User: The surface this nanobody covers is a mostly helical face of a DinB-like domain-containing protein from an unclassified Marinomonas, along with its N-terminus.

The target sequence is MLPIIKGNLESLKQAKEVVERLSDAAYTHVHQPYMQSSIGQHLRHIIDNYFALIQGLEKGHIDYNWRRRGAPVEHSRNTALAEIDELYQWLINLNESDIEQKLSLVSEVCLAETQSDFATSNLHRELIFVASHSIHHIAIISMNMRLQDIEVPAHFGLAPATATFLRQQDN

The starting nanobody is EVQLVESGGGLVQAGGSLRLSCAASGSISSSDAVGWYRQAPGKQRVVVASIIYSGRLYYSNSVKGRFTISRDNAKNTVYLQMNSLKPEDTAVYYCWLLDDDLDEYWGQGTQVTVSS

Predicted complex (target, then binder):
Amino acid sequence: MLPIIKGNLESLKQAKEVVERLSDAAYTHVHQPYMQSSIGQHLRHIIDNYFALIQGLEKGHIDYNWRRRGAPVEHSRNTALAEIDELYQWLINLNESDIEQKLSLVSEVCLAETQSDFATSNLHRELIFVASHSIHHIAIISMNMRLQDIEVPAHFGLAPATATFLRQQDN
Amino acid sequence: EVQLVESGGGLVQAGGSLRLSCAASGSISSSDAVGWYRQAPGKQRVVVASIIYSGRLYYSNSVKGRFTISRDNAKNTVYLQMNSLKPEDTAVYYCWLLDDDLDEYWGQGTQVTVSS
Repeated sequence: MLPIIKGNLESLKQAKEVVERLSDAAYTHVHQPYMQSSIGQHLRHIIDNYFALIQGLEKGHIDYNWRRRGAPVEHSRNTALAEIDELYQWLINLNESDIEQKLSLVSEVCLAETQSDFATSNLHRELIFVASHSIHHIAIISMNMRLQDIEVPAHFGLAPATATFLRQQDN
Repeated sequence: EVQLVESGGGLVQAGGSLRLSCAASGSISSSDAVGWYRQAPGKQRVVVASIIYSGRLYYSNSVKGRFTISRDNAKNTVYLQMNSLKPEDTAVYYCWLLDDDLDEYWGQGTQVTVSS
């Protein structure tokens, strides 16, 4: 298994563990004023990025601006688990020619106004981005869980390099 | 560490059937993914069928409707029922397991040869 596939499966496994640990109320709770989004909205964001890759592999073009805001996955833990299953299966079935496939992409890149930009890439590079971005969202999710007094596994939301550093300290 | 041993391969005429078995040396957890891959001469190893942690099934388009993957956790065994075999199904078939720690395990392979 390519390390990038393993890393993305690790990210999906953390997302699955988040959903399994929560009640429906915790999943949809917006903990204002500290949080502006629910855990479900962050999970949908993670999942949307992977669906953008699936559609991008089929079409040759990734649209990161496509977002399913308000979709059932934001409110239904069962929908989230089913979508994570689909993504897990997609990842394990990728071959080397898929990973090397050249892709174009579009994303919004400005904060003050709506501006998109285009780039060329490949699926390997975009899997690196999506894995790293998922870790960012899991770190935010972990903070949301702690604000709700929900136990968070110690390794949730750690970047790979941070996890390596911590293992080396335990020598 | 898990060891996987395939059996049930052999020579069969087109239109025939074979059942592959994969015995695991340790317990197969329901959270493990299991599957069958095949490698034809001069080609890449490709997925044939798999079962993931949720029980979700996958079949490649070339085998859908003809092959059935199953697992028997009590026997630590994975099966591939292959019906309506074609010469294009000729390959070495490998048992595959992905554990909860995302470590891969492979069998040594069993030859399937389908004569026209």

What does that surface offer?

Advisor: Numbering each chain sequentially, the target presents Met1, Lys6, Lys13 and Lys16 near its N-terminus, and Asp85, Tyr88, Gln89, Ile92 and Asn93 on a later helix. The nanobody's CDR3 lies mainly against the first region and its CDR2 against the second. All structures and binding effects here are computational predictions, not measurements.

User: The nanobody's Leu57, in CDR2, hydrogen-bonds through its backbone to target Gln89. Does Leu57 to Ile leave affinity intact?

Advisor: Yes, predicted affinity is intact. Ile57 only grazes Gln89, so that backbone bond seems dispensable. The starting design remains the baseline, the best so far, on which each mutant is built.

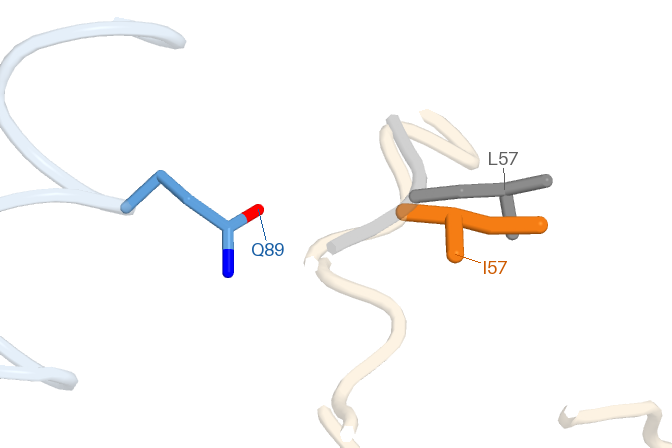
Leu57 to Ile beside target Gln89, with the old side chain gray, the new one orange and the target blue. The close-ups each come from a single predicted structure, whose polar contacts are dashed; the text goes by what most predictions agree on, which may be fewer bonds.

User: Does Leu57 to Phe, at that same contact, make the association less stable?

Advisor: Yes, the modelled association weakens, so Leu57 stays. Phe57 also just brushes target Gln89, so contacts don't explain the difference. The ring may be harder to accommodate.

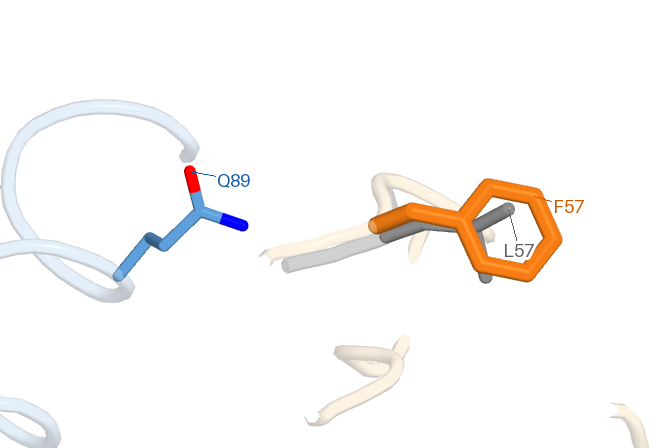
Leu57 to Phe beside target Gln89.

User: Tyr58 in CDR2 rests against target Gln89 and Asn93. Is the Tyr58 to Arg mutant worth synthesizing for tighter binding?

Advisor: No, it is predicted to bind worse. Arg58 touches Gln89 but not Asn93, and the binder's Arg56 leaves Gln89 as its Ser50 gains a hydrogen bond there. A flat ring probably covers these amides better than a flexible, charged chain.

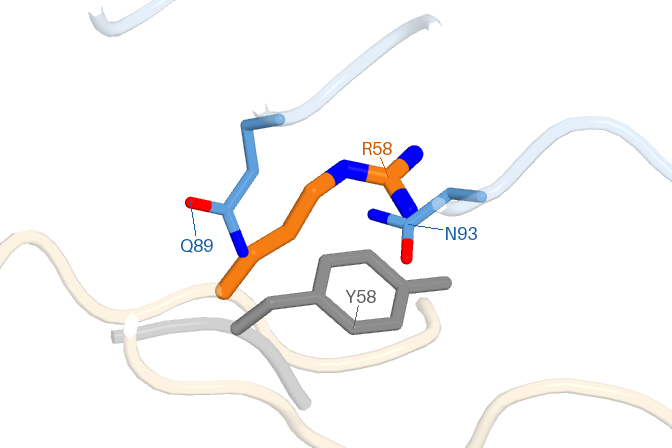
Tyr58 to Arg near target Gln89 and Asn93.

User: Asp101 in CDR3 hardly reaches target Lys6. Does affinity hold with Asp101 to Asn?

Advisor: Yes, computed affinity holds, and the baseline stands. Asn101 is similarly remote, so the charge probably contributes little. A new hydrogen bond from the binder's Gln44 to target Glu96 brings no evident gain.

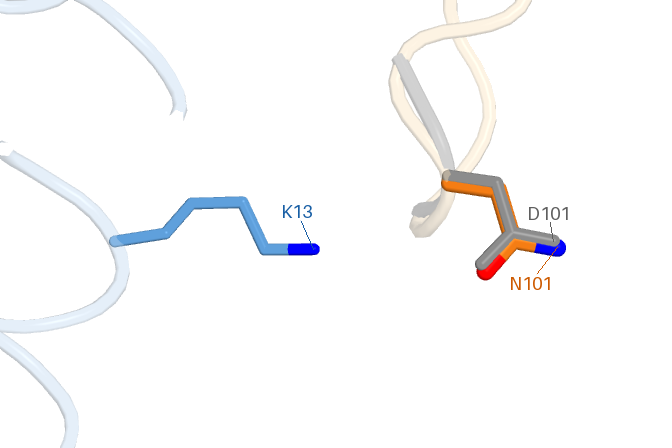
Asp101 to Asn, shown with target Lys13.

User: Glu104 in CDR3 lies against target Met1 and hydrogen-bonds to its backbone. Does Glu104 to Asp destabilize the complex?

Advisor: No, the predicted association becomes more stable, making this the baseline. Asp104 holds Met1 in the same way. Elsewhere, the binder's Gln44 gains hydrogen bonds to target Asn95 and the Ser97 backbone, while its Arg56 slips off target Gln89. The shorter acid may help indirectly, by shifting how the nanobody sits.

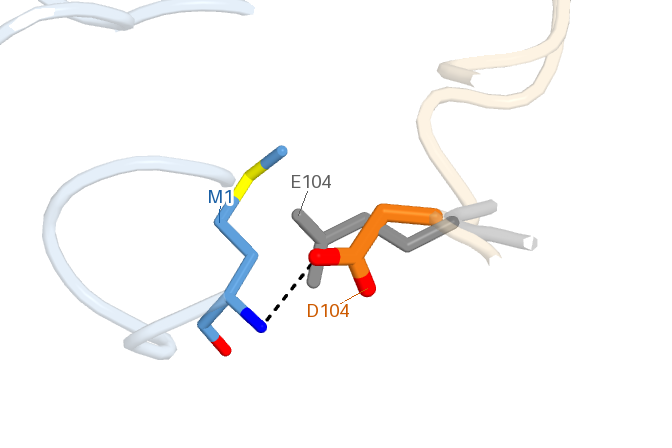
Glu104 to Asp beside target Met1.

User: Ser30 in CDR1 has no lasting contact with the target. Is Ser30 to Asn worth making?

Advisor: Yes, it is expected to bind more tightly and becomes the baseline. Asn30 makes no steady contact either, but the binder's nearby Asp32 now forms a salt bridge with target Lys13, and touches and hydrogen-bonds to target Tyr88. The recent Gln44 contacts disappear. Asn30 plausibly favors a loop shape that presents Asp32.

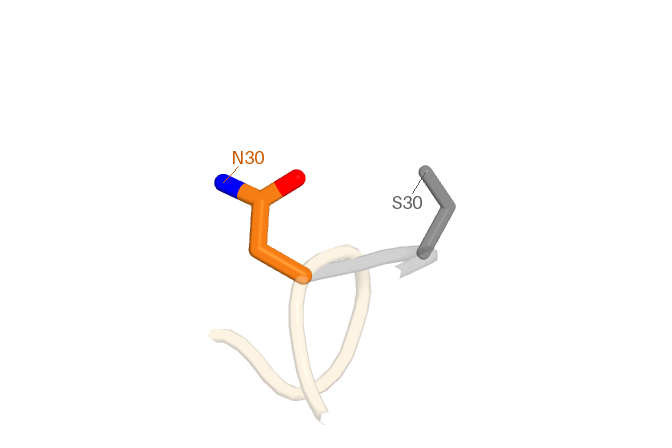
Ser30 to Asn, with no target residue close enough to draw.

User: Ser50 in CDR2 now hydrogen-bonds to target Asn93, and Asp104 holds target Met1. Do Ser50 to Asn and Asp104 to Glu together preserve affinity?

Advisor: Predicted affinity actually increases, and both enter the baseline. Asn50 hydrogen-bonds to target Gln89 as well as Asn93, while the restored Glu104 keeps the Met1 contacts. The binder's Arg56 gains a backbone bond to Gln89, and its Ile52 leaves target Ile92. An amide both donates and accepts hydrogen bonds, which suits these partners, but neither mutation can be credited alone.

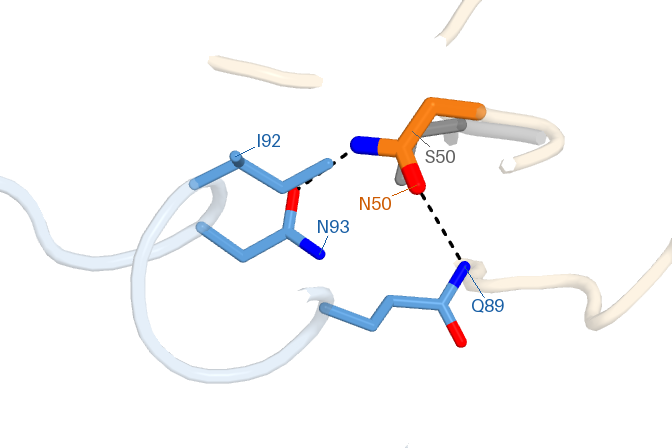
Ser50 to Asn near target Gln89, Ile92 and Asn93.

User: Ile52 in CDR2 sits against target Asp85 and Gln89. Does Ile52 to Val loosen the association?

Advisor: Yes, the modelled complex is less stable. Val52 touches target Gln89 and Ile92 instead. The binder's Arg56 gains a salt bridge to Asp85, but hydrogen bonds from its Asn50 to Gln89 and its Tyr53 to Asp85 vanish. Isoleucine's extra carbon may keep the loop properly seated.

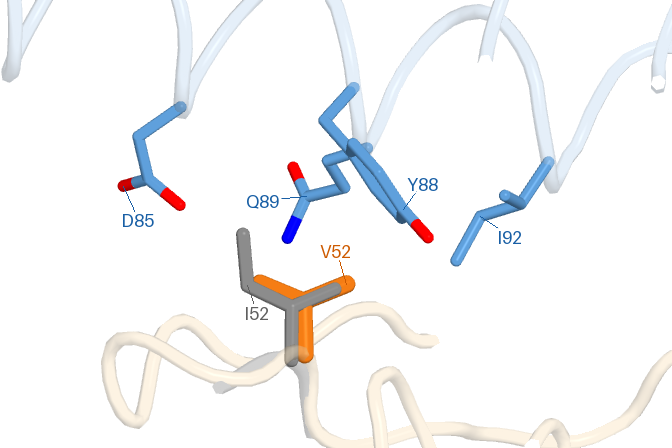
Ile52 to Val among target Asp85, Tyr88, Gln89 and Ile92.

User: Tyr58 still covers target Gln89 and Asn93. Would Tyr58 to Ile be worth synthesizing?

Advisor: No, it is predicted to bind far worse. Ile58 misses Asn93, and the binder's Asn50 loses its bond to Gln89, among other CDR2 shifts. A branched hydrocarbon seems a poor substitute for the ring on this polar patch.

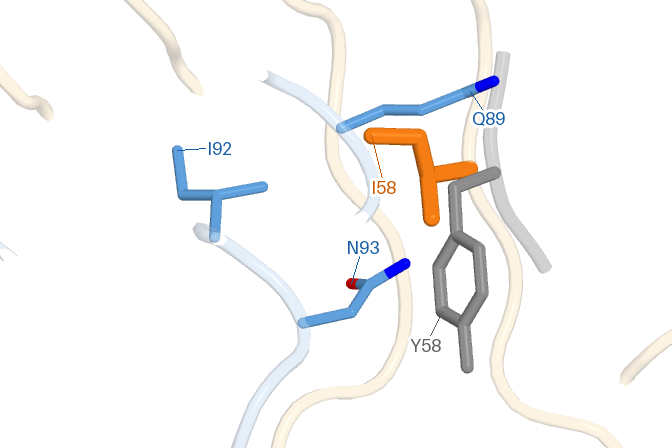
Tyr58 to Ile near target Gln89, Ile92 and Asn93.

User: In this baseline, Leu57 only skims target Gln89. Does Leu57 to Val leave affinity intact?

Advisor: Yes, computed affinity is about the same, and Leu57 stays. Val57 is equally peripheral, so a smaller side chain presumably has little to lose.

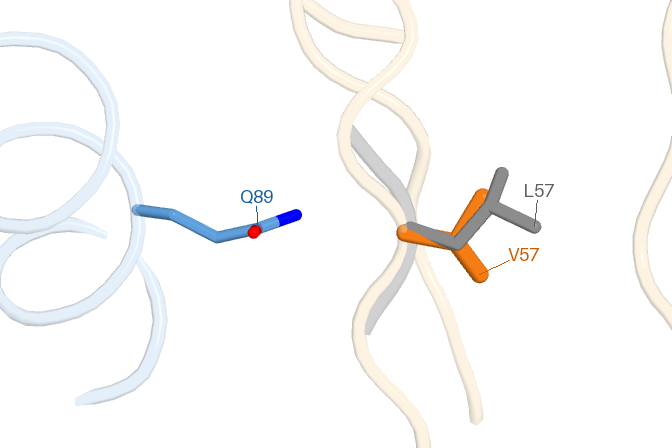
Leu57 to Val beside target Gln89.

User: From that same faint contact, does Leu57 to Ile destabilize the current baseline?

Advisor: No, predicted stability is about the same, and the baseline stands. Ile57 scarcely meets target Gln89, and these aliphatic side chains look interchangeable here.

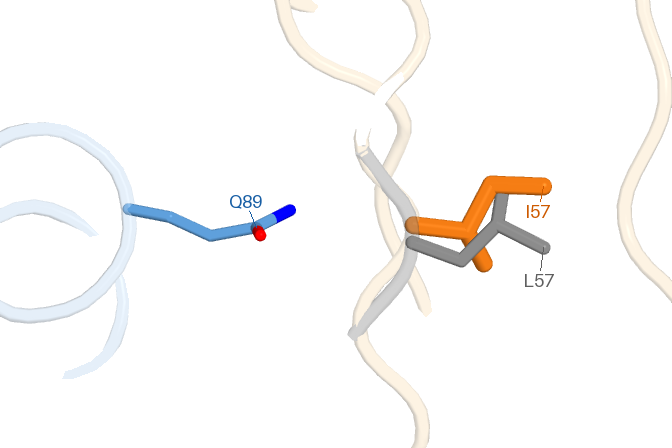
Leu57 to Ile in the current baseline, beside target Gln89.

User: Asp103 in CDR3 forms a salt bridge with target Lys6. Is Asp103 to Gln worth making?

Advisor: Probably not; predicted binding looks unchanged, so Asp103 stays. Gln103 gives up the bridge and hardly contacts Lys6. The pair may be worth little because water competes for both charges.

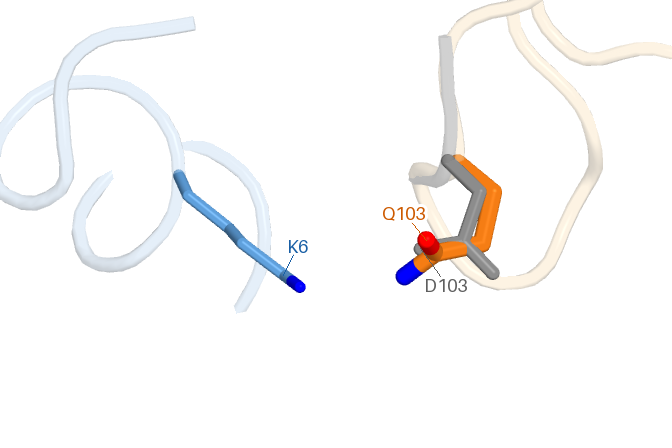
Asp103 to Gln beside target Lys6.

User: Tyr53 in CDR2 touches target Lys16, Asp85 and Tyr88, hydrogen-bonding to Asp85, while Tyr58 covers target Gln89 and Asn93. Does affinity hold with Tyr53 to Asn plus Tyr58 to Trp?

Advisor: Yes, modelled affinity holds, and the baseline is retained. Asn53 has no steady contact, while Trp58 still covers Gln89 and Asn93. Either both mutations are tolerated or the larger ring offsets a loss at 53; this mutant cannot tell us which.

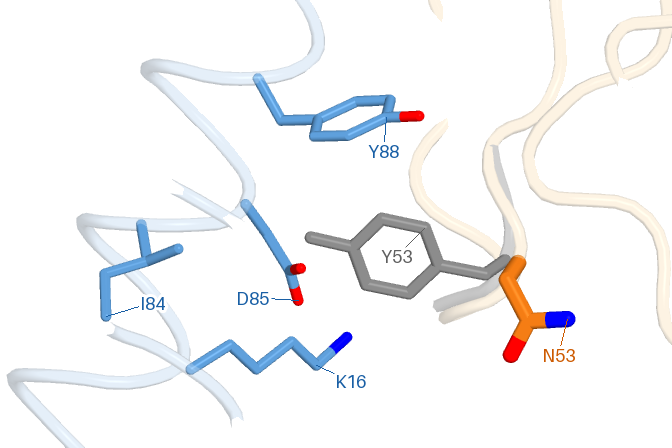
Tyr53 to Asn near target Lys16, Ile84, Asp85 and Tyr88.

User: Does Tyr58 to Asn, over that same pair of target amides, make the association less stable?

Advisor: Yes, predicted stability falls. Asn58 touches target Gln89 and Asn93 and even adds a hydrogen bond to Asn93. Merely reaching them is apparently insufficient, and the breadth of an aromatic ring may matter more.

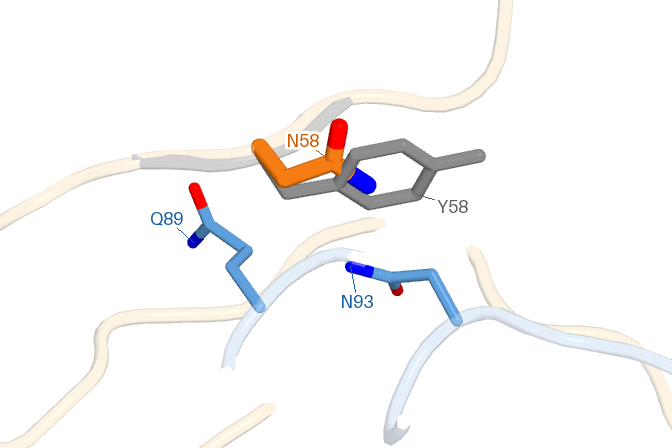
Tyr58 to Asn near target Gln89 and Asn93.

User: Asp32 in CDR1 pairs with target Lys13, and touches and hydrogen-bonds to target Tyr88. Is Asp32 to Ile worth synthesizing?

Advisor: No, it is expected to bind worse. Ile32 still leans on Tyr88 but can make neither polar interaction. The binder's Asp100 takes over Lys13, while its Asn50 and Ile52 lose target Gln89. The carboxylate probably anchors the nanobody in a way hydrophobic contact cannot.

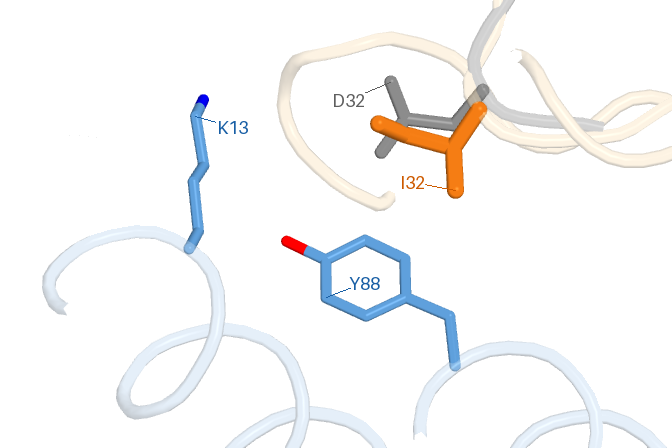
Asp32 to Ile near target Lys13 and Tyr88.

User: Ala33 in CDR1 just grazes target Ile92. Arg56 in CDR2 lies along target Glu86 and Gln89, hydrogen-bonding to Gln89. Do Ala33 to Arg and Arg56 to Asn leave affinity intact?

Advisor: No, predicted affinity drops sharply. Arg33 bridges to target Asp85 and touches target Tyr88, but the binder's Asp32 loses Tyr88 and target Lys13. Asn56 hardly reaches Gln89. Crowding at 33, lost reach at 56, or both could be responsible.

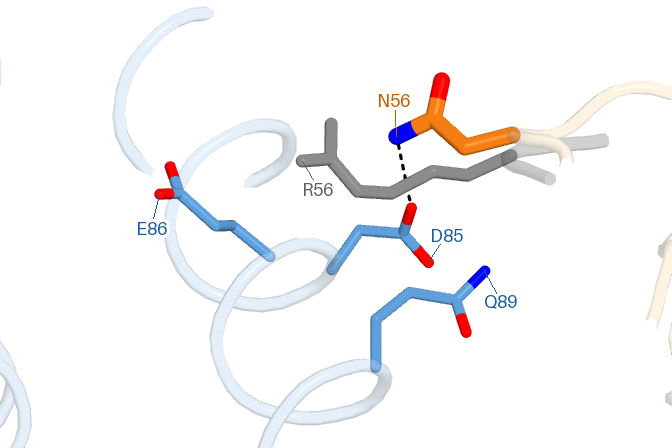
Arg56 to Asn near target Asp85, Glu86 and Gln89.

User: Asn50 hydrogen-bonds to target Gln89 and Asn93. Does Asn50 to Glu destabilize the complex?

Advisor: Yes, the computed association is weaker. Glu50 bonds to the same partners, but the binder's Ile52 loses contact with Gln89 and its Arg56 loses hydrogen bonds there. The longer, charged side chain may unsettle its neighbors.

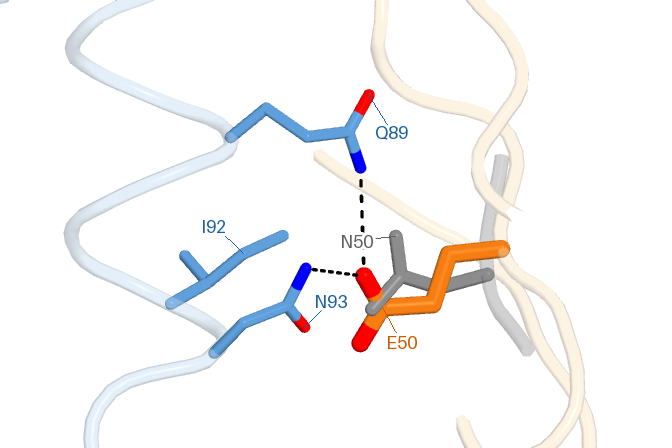
Asn50 to Glu near target Gln89, Ile92 and Asn93.

User: Ser54 in CDR2 hydrogen-bonds to target Asp85. Is Ser54 to Tyr worth making?

Advisor: No, it is predicted to bind far worse. Tyr54 gives up Asp85 to touch and hydrogen-bond with target Lys16, which the binder's Tyr53 loses. Its Ile52 also leaves Asp85, and its Asn50 loses target Gln89. The ring is probably too large to place a hydroxyl where serine does.

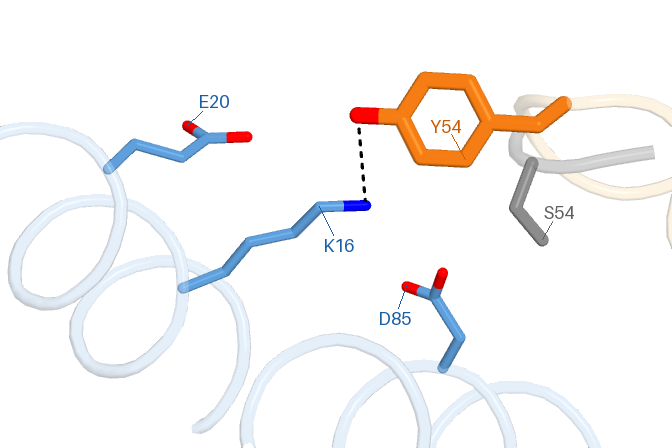
Ser54 to Tyr near target Lys16, Glu20 and Asp85.

User: Which design comes out best overall?

Advisor: The baseline carrying Ser30 to Asn and Ser50 to Asn, with position 104 back at Glu. It is predicted to bind far better than the start, with a confidently modelled interface.

Its sequence is EVQLVESGGGLVQAGGSLRLSCAASGSISNSDAVGWYRQAPGKQRVVVANIIYSGRLYYSNSVKGRFTISRDNAKNTVYLQMNSLKPEDTAVYYCWLLDDDLDEYWGQGTQVTVSS

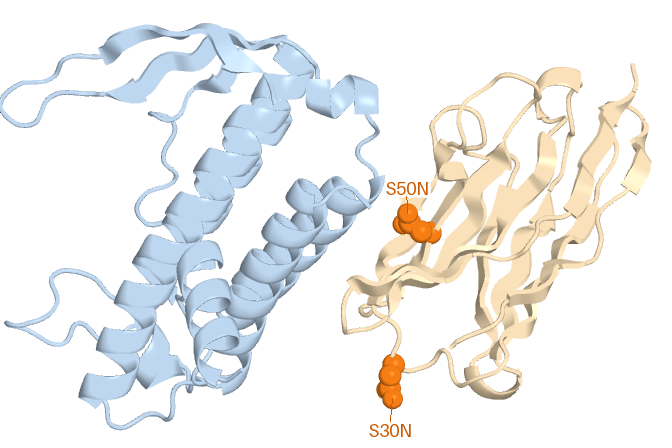
The final complex, with the target pale blue, the binder pale orange, and the changed side chains Asn30 and Asn50 as orange spheres.

User: What does this target want from a binder?

Advisor: The predictions favor a close CDR2 fit along the target helix bearing Asp85, Gln89 and Asn93. On the binder, that means a neutral amide at 50, isoleucine at 52, a small hydroxyl at 54 and an aromatic ring at 58. Arg56 and Tyr53 also line this site, though neither is tested alone. In CDR1, they favor an acid at 32 for target Lys13 and Tyr88, apparently supported by Asn30.

In CDR3, Leu98 and an acid at 104 meet target Met1, while Leu102 lies across target Lys6, Leu9, Glu10 and Lys13; neither leucine is varied. The charges at binder positions 101 and 103 each look optional, and 57 accepts Leu, Ile or Val.

The predictions disfavor bulky rings at binder positions 54 and 57, Arg, Ile or Asn at 58, Val at 52, Glu at 50, Ile at 32, and Arg33 combined with Asn56. Above all, they disfavor gaining a new contact at the expense of the network around target Asp85 and Gln89.